# Minibinder design against EspH

The target was the ESX-1 secretion-associated protein EspH from Mycolicibacterium.

Target sequence: MWTMSRSWDDADDVGIERERSELEALDACHAPDEDPPIGPADKTVPTLLFTATNPPGTVSATALIDGRILRVDLSPGVAAFTAQELSDEIALITSLARAQASAAQHVLITEFMARLGHDRVSTRGILEFEIGLPSPESVRKRRAESFAARDHLYTC

Starting binder sequence: QRRDDDRRYRIVIHDDGDNTIVLRFIADTDNGDVLRLEIHFIDGTLYIRFYYGNDPVEIVEYSLDDDDDDDIILLIRLLLLAIRLFELFLRLLR

The two are predicted to dock like this:
Amino acid sequence: MWTMSRSWDDADDVGIERERSELEALDACHAPDEDPPIGPADKTVPTLLFTATNPPGTVSATALIDGRILRVDLSPGVAAFTAQELSDEIALITSLARAQASAAQHVLITEFMARLGHDRVSTRGILEFEIGLPSPESVRKRRAESFAARDHLYTC
Amino acid sequence: QRRDDDRRYRIVIHDDGDNTIVLRFIADTDNGDVLRLEIHFIDGTLYIRFYYGNDPVEIVEYSLDDDDDDDIILLIRLLLLAIRLFELFLRLLR
């Protein structure tokens, strides 16, 4: 019944009482006169798999939202790496997938706290500097810096 | 490359008004039941509710003062814990 292997996708509905109806109204525009009392009150975030891929596309890692690595995918193109280079590349790519999952947690918590009336800048500061949960911006910067430092492995 | 990479779940943040904020995590399990984590903040009390099928499995309550810096940090840590518990429960039910 539920044995399909596939990447996550925007799944509109599970048969959940009232929440299902509200989710459909938010995204599908089925209820043009259903106005939430607060701006983006019914924000839906799709299924949470976090994939990082190196620039050649030869190493990919997928993490769950809690940071566990679900799988690592290697293409035949990894034969161009030495064993040490491949080991280092896998370590980097898995760390980036975990960081992407952490950034998703950062966004969710910031949004939840903002709806409680807490300042987004203050919340993000706690998350990044007291908890150690990187922002999406920090993860993008780390990714770009990491790939730039390894450009000699990726160029023709 | 295992069955775990086919997980399908979604997250909803919903504001019900009246100082009620709900964060929901929703996933189907292999046997067709639905696992649901709901985090409610209602008038200073945080509720963490797990559902399997229609009935709650566990309800955890914390009374928090969201004007207190220590309670804000605790709330954030409880949100992170709830996310990890949802993933753990989903793994155990597969």

All structures and effects described here are model predictions, and none was tested by experiment.

## Trial 1

The replacement p.Arg10Glu altered a residue in the binder's first strand that grazed target Val45. Predicted affinity fell relative to the starting design. No reliable pose emerged, perhaps because added negative charge suited this acidic target poorly.

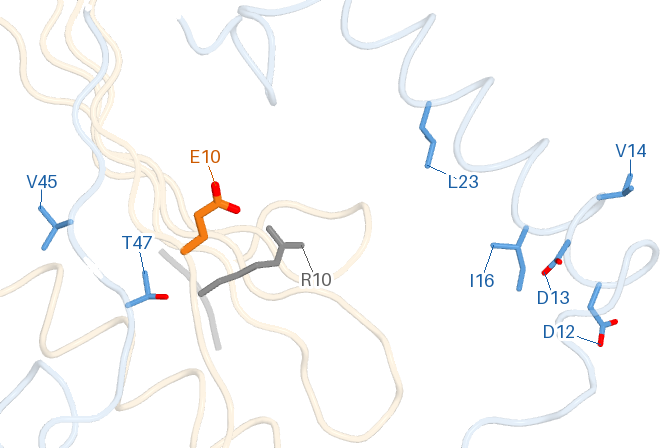
p.Arg10Glu near target Val45 and Thr47, with the old side chain gray, the new one orange and target residues blue. Dashes in these pictures mark polar contacts in a single prediction; a bond that most other predictions lack is treated as absent in the text.

## Trial 2

Binder Leu79, a helix residue packed against target Ile109 and Phe112, underwent p.Leu79Phe. The modelled interface deteriorated sharply, leaving the binder's placement uncertain. The rigid ring was probably too bulky for the space leucine had filled.

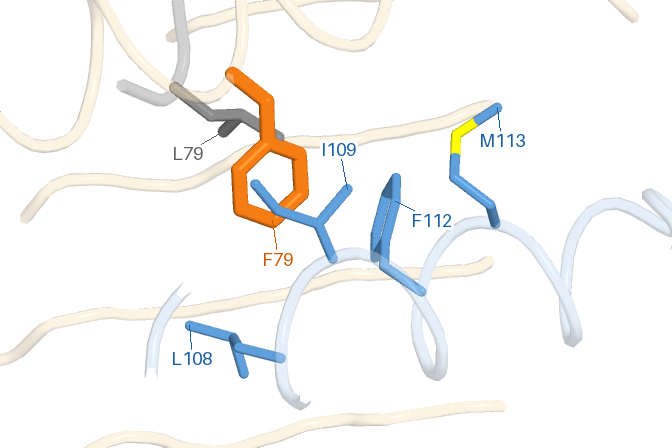
p.Leu79Phe with target Leu108, Ile109, Phe112 and Met113.

## Trial 3

This trial combined p.Asp4Arg, p.Asp15Val and p.Glu87Arg in the binder. Loop residue Asp4 had no consistent partner, strand residue Asp15 brushed target Ala41 and Arg115, and helix residue Glu87 lay against target Leu64, Ile65 and Asp66.

Predicted affinity fell steeply, and no dependable pose remained. Removing the like-charge pairing with target Asp66 might have seemed helpful, but its effect could not be separated from the other changes.

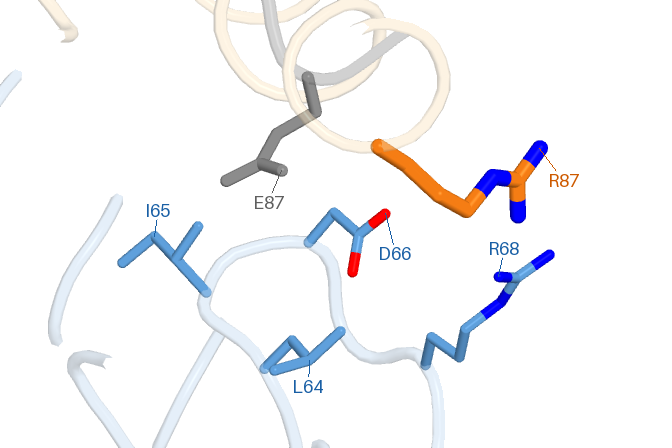
p.Glu87Arg with target Leu64, Ile65, Asp66 and Arg68.

## Trial 4

In the binder's helix, p.Arg77Lys changed a side chain resting on target Ile131. The modelled interface improved, making this the best design so far. Lysine kept the positive charge but only skimmed Ile131, while binder Tyr9 gained a hydrogen bond to the backbone of target Ile65. The local contacts did not explain the gain.

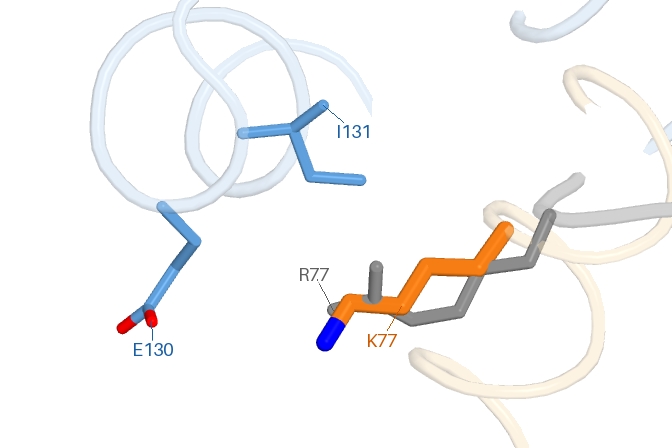
p.Arg77Lys beside target Glu130 and Ile131.

## Trial 5

The replacement p.Phe41Tyr added a hydroxyl to a ring in the binder's third strand that contacted target Leu116. Predicted affinity fell against the best design so far. Tyrosine still met Leu116, so the cost may have come from placing a polar group in hydrophobic surroundings.

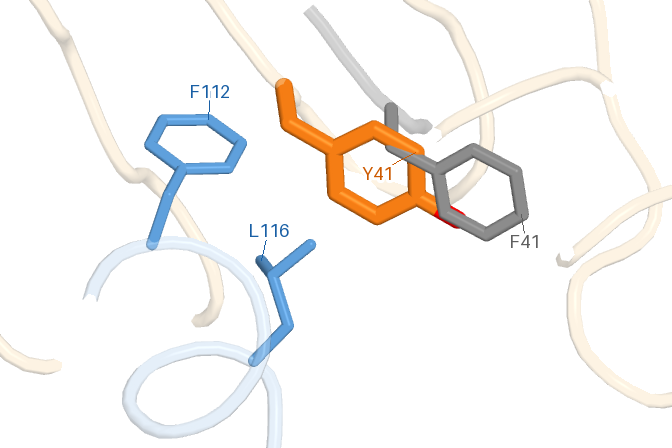
p.Phe41Tyr with target Phe112 and Leu116.

## Trial 6

The binder received p.Ile13Gln, p.Asp66Ser and p.Leu75Ile together. Its first-strand Ile13 had touched target Leu23, Glu111 and Arg115, its loop Asp66 target His118, and its helical Leu75 target Met113.

The modelled interface deteriorated greatly, with no trustworthy pose. Polar glutamine may have disrupted the packing at position 13, though no replacement could be blamed individually.

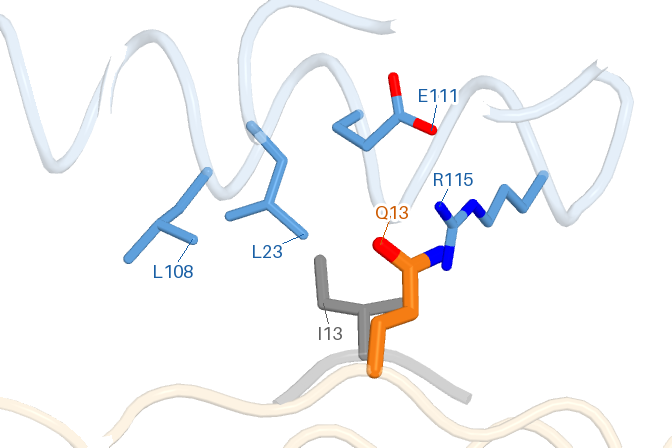
p.Ile13Gln laid onto the earlier pose, with target Leu23, Leu108, Glu111 and Arg115.

## Trial 7

Near the binder's N-terminus, p.Arg3Glu reversed the charge of a loop residue with no stable target contact. Predicted affinity fell. The binder shifted, and glutamate found no lasting partner either. Contacts offered no explanation, although longer-range repulsion from the acidic target was possible.

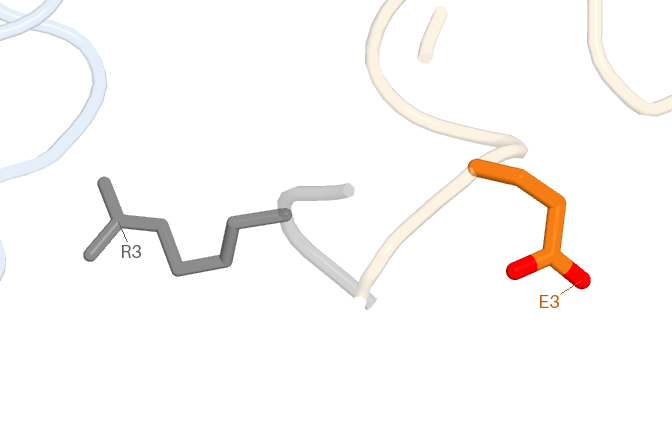
p.Arg3Glu, with the old binder laid onto the new pose and no target residue close enough to draw.

## Trial 8

Here p.Leu75Ile was tested alone, at the binder helix position facing target Met113. The modelled interface deteriorated.

Isoleucine retained Met113, but the pose moved. Binder Asp5 gained a salt bridge to target Arg71, and binder Arg10 and Phe25 reached target Thr44 and Leu108, respectively. Meanwhile, binder Tyr9, Ile13 and Asp66 lost their respective links to the target's Ile65 backbone, Glu111 and His118. Branching nearer the backbone may have reseated the helix unfavorably in this design.

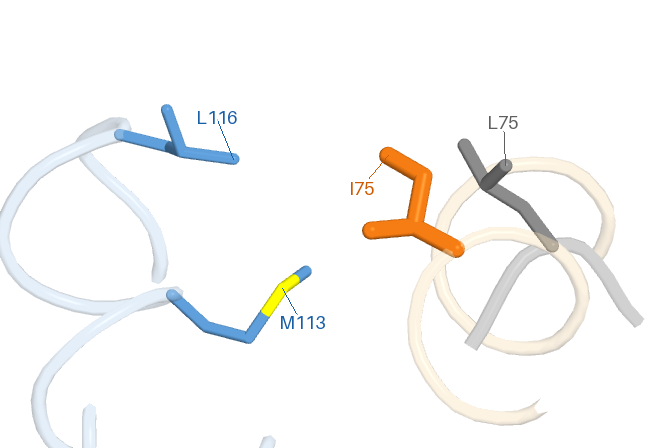
p.Leu75Ile with target Met113 and Leu116.

## Trial 9

The replacement p.Ile72Val shortened a binder helix residue that leaned on target His118. Predicted affinity rose, and the variant became the best design so far.

Valine made only light contact with target Met113, His118 and Ile126. Binder Asp66 now hydrogen-bonded to His118, although binder Tyr9 lost its bond to the backbone of target Ile65. The smaller side chain may have let the histidine settle against the binder's loop.

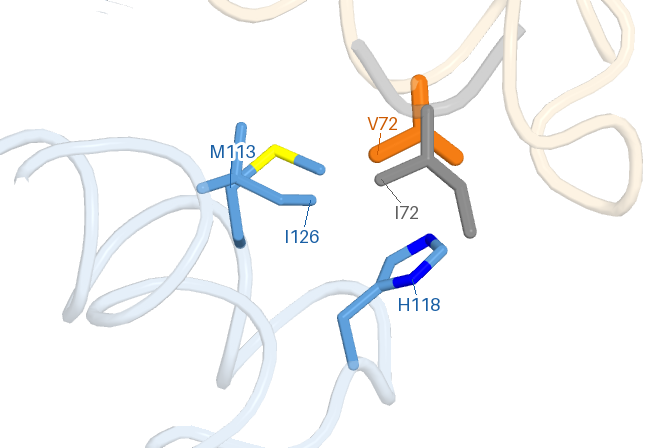
p.Ile72Val with target Met113, His118 and Ile126.

## Trial 10

This variant carried p.His14Phe, p.Leu75Ile and p.Glu87Ile. Binder His14, in the first strand, had touched target Ala41 and hydrogen-bonded to target Asp42. In the binder's helix, Leu75 met target Met113, and Glu87 met target Leu64, Ile65 and Asp66.

The modelled interface improved, and all three replacements were carried forward. In a shifted pose, binder Phe14 grazed target Arg115, Ile75 kept target Met113, and Ile87 rested on target Ile65 and Asp66. Binder Tyr9 bonded to the backbone of target Leu48, while binder Arg10 and Ile13 gained packing on target Val45 and Phe112. Binder Ile11 lost its backbone pairing with Val45, and binder Asp66 left target His118.

An uncharged residue beside target Asp66 plausibly helped, but credit could not be assigned. Notably, the set included a replacement that had been unfavorable alone.

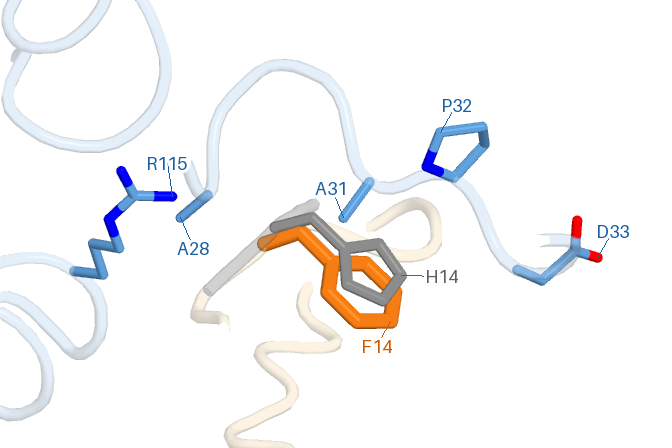
p.His14Phe, with the old binder laid onto the new pose, near target Ala28, Ala31, Pro32, Asp33 and Arg115.

## Trial 11

Binder Arg10, now lying against target Val45, underwent p.Arg10Trp. Predicted affinity was essentially unchanged, and the best design so far was kept.

The pose shifted, with tryptophan on target Thr44 and binder Phe25 on target Leu48. Binder Tyr9 lost its links to target Leu48 and Ile65, and binder Ile13 left target Phe112. Gains and losses apparently balanced, suggesting that position 10 did not require a positive charge.

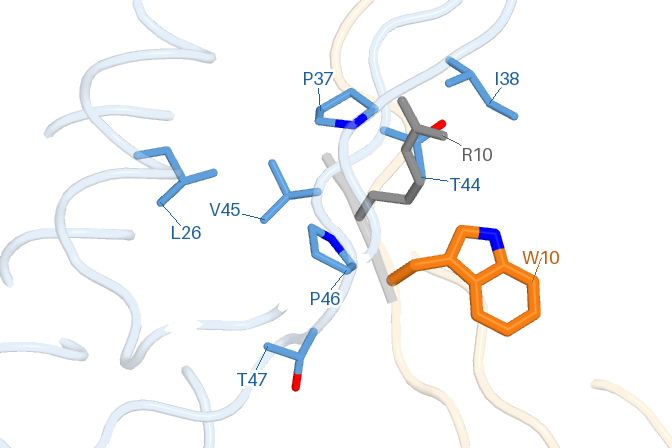
p.Arg10Trp with target Thr44, Val45, Pro46 and Thr47.

## Trial 12

The replacements p.Leu23Ala, p.Phe25Tyr and p.Leu79Glu were made together. In the binder's second strand, Leu23 contacted target Leu108 and Phe112, and Phe25 contacted Leu108. Binder Leu79 faced target Ile109 and Phe112.

Predicted affinity fell drastically, and the complex could not be modelled with confidence. Removing bulk while adding a hydroxyl and a charge probably spoiled the hydrophobic center, though the individual shares were unknown.

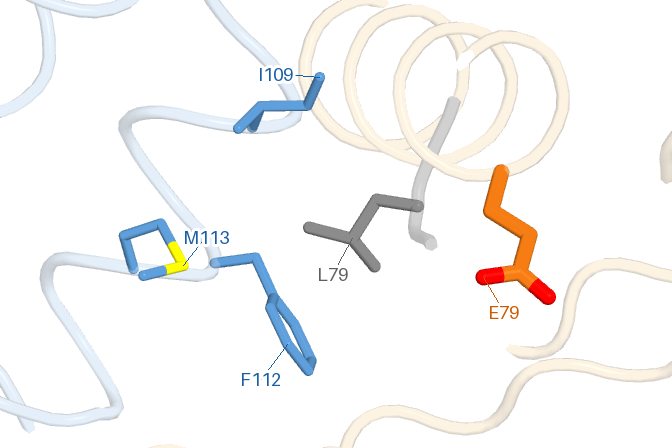
p.Leu79Glu laid onto the earlier pose, with target Ile109, Phe112 and Met113.

## Trial 13

The replacement p.Ile13Val trimmed a binder strand residue nestled among target Leu108, Glu111, Phe112 and Arg115. The modelled interface deteriorated severely.

Of these partners, valine kept only Arg115. As the pose moved, binder Arg24 lost a salt bridge to target Asp35, and binder Ile83 left target Ile65 and Asp66. Isoleucine's extra reach seemed to anchor the strand on the target's helix.

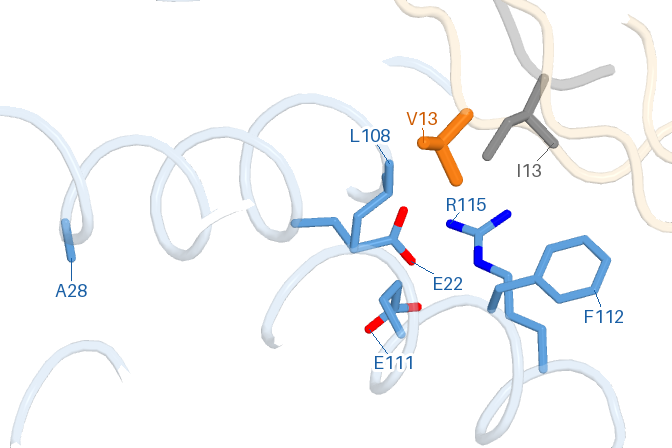
p.Ile13Val with target Leu108, Glu111, Phe112 and Arg115.

## Trial 14

With p.Phe14Ile, the binder gave up a ring that lightly touched target Arg115. Predicted affinity fell. Isoleucine found no regular partner, and the altered pose separated binder Ile13 from target Phe112 and binder Arg24 from target Asp35. The ring may have steadied the strand despite its sparse contact.

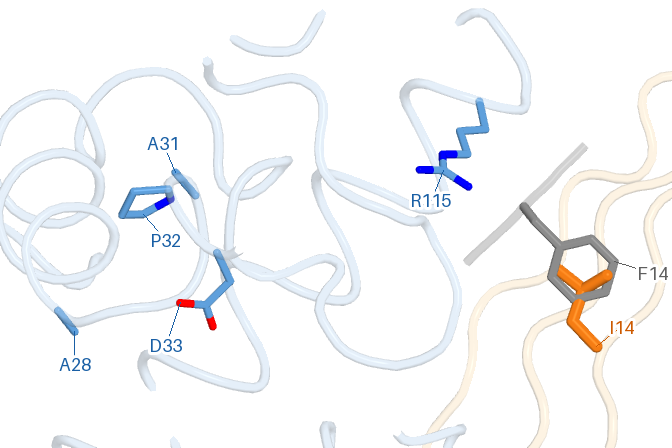
p.Phe14Ile near target Ala28, Ala31, Pro32, Asp33 and Arg115.

## Trial 15

The binder received p.Arg2Pro, p.Ile21Val and p.Ile83Phe. Loop residue Arg2 had brushed target Arg71, strand residue Ile21 had covered target Phe112, Arg115 and Leu116, and helix residue Ile83 had touched target Ile65, Asp66 and Gln105.

Predicted affinity rose, and the set was kept. Proline had no consistent contact, valine retained its predecessor's partners, and phenylalanine spanned target Ile65, Gln105, Leu108 and Ile109. The pose shifted, bringing binder Phe41 to target Phe112 and binder Ile87 to target Leu64, with a backbone hydrogen bond linking binder Asp66 and target His118. Binder Leu23 left target Leu108, and binder Val72 left target Met113 and His118. The larger ring may have filled a hydrophobic hollow, but it was never tested alone.

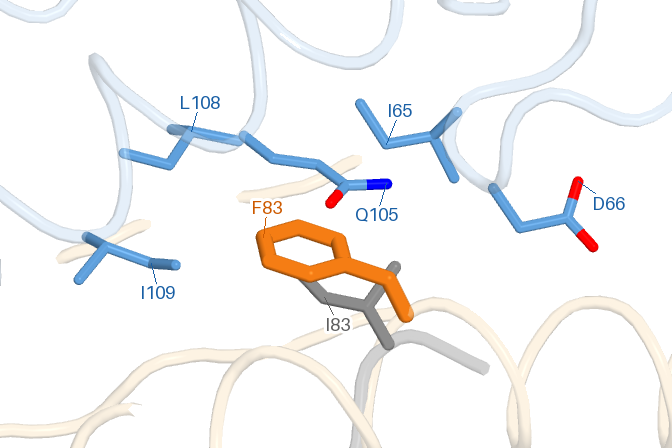
p.Ile83Phe with target Ile65, Asp66, Gln105, Leu108 and Ile109.

## The final design and what EspH favors

Trial 15 gave the best design overall, with a confidently modelled interface greatly improved over the start. It carried p.Arg2Pro, p.His14Phe, p.Ile21Val, p.Ile72Val, p.Leu75Ile, p.Arg77Lys, p.Ile83Phe and p.Glu87Ile.

Final binder sequence: QPRDDDRRYRIVIFDDGDNTVVLRFIADTDNGDVLRLEIHFIDGTLYIRFYYGNDPVEIVEYSLDDDDDDDVILIIKLLLLAFRLFILFLRLLR

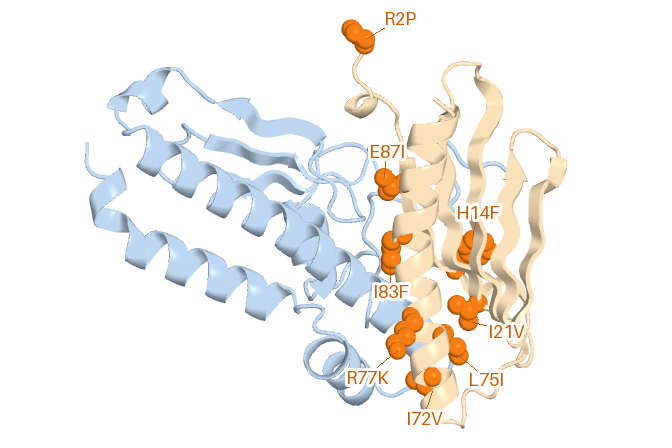
The final complex, with the target pale blue, the binder pale orange and side chains differing from the start as orange spheres.

The predictions favored a closely fitted hydrophobic face over target Leu108, Ile109, Phe112, Met113 and Leu116. Binder Ile13, Leu79 and Phe41 were the clearest preferences, supported by aliphatic residues at 11, 21, 23, 75, 76 and 80. Beside target Ile65, the best model placed an aromatic ring at binder position 83 and an uncharged side chain at 87.

Around this center, binder Tyr9 hydrogen-bonded to the target backbone at Leu48 and Ile65, binder Asp15 paired with target Arg115, and binder Asp66 bonded to target His118. The predictions also preferred binder valine at 72, lysine at 77 and phenylalanine over isoleucine at 14. They argued against shortening Ile13, enlarging Leu79, adding polar groups to the hydrophobic face, or placing glutamate at binder positions 3 and 10.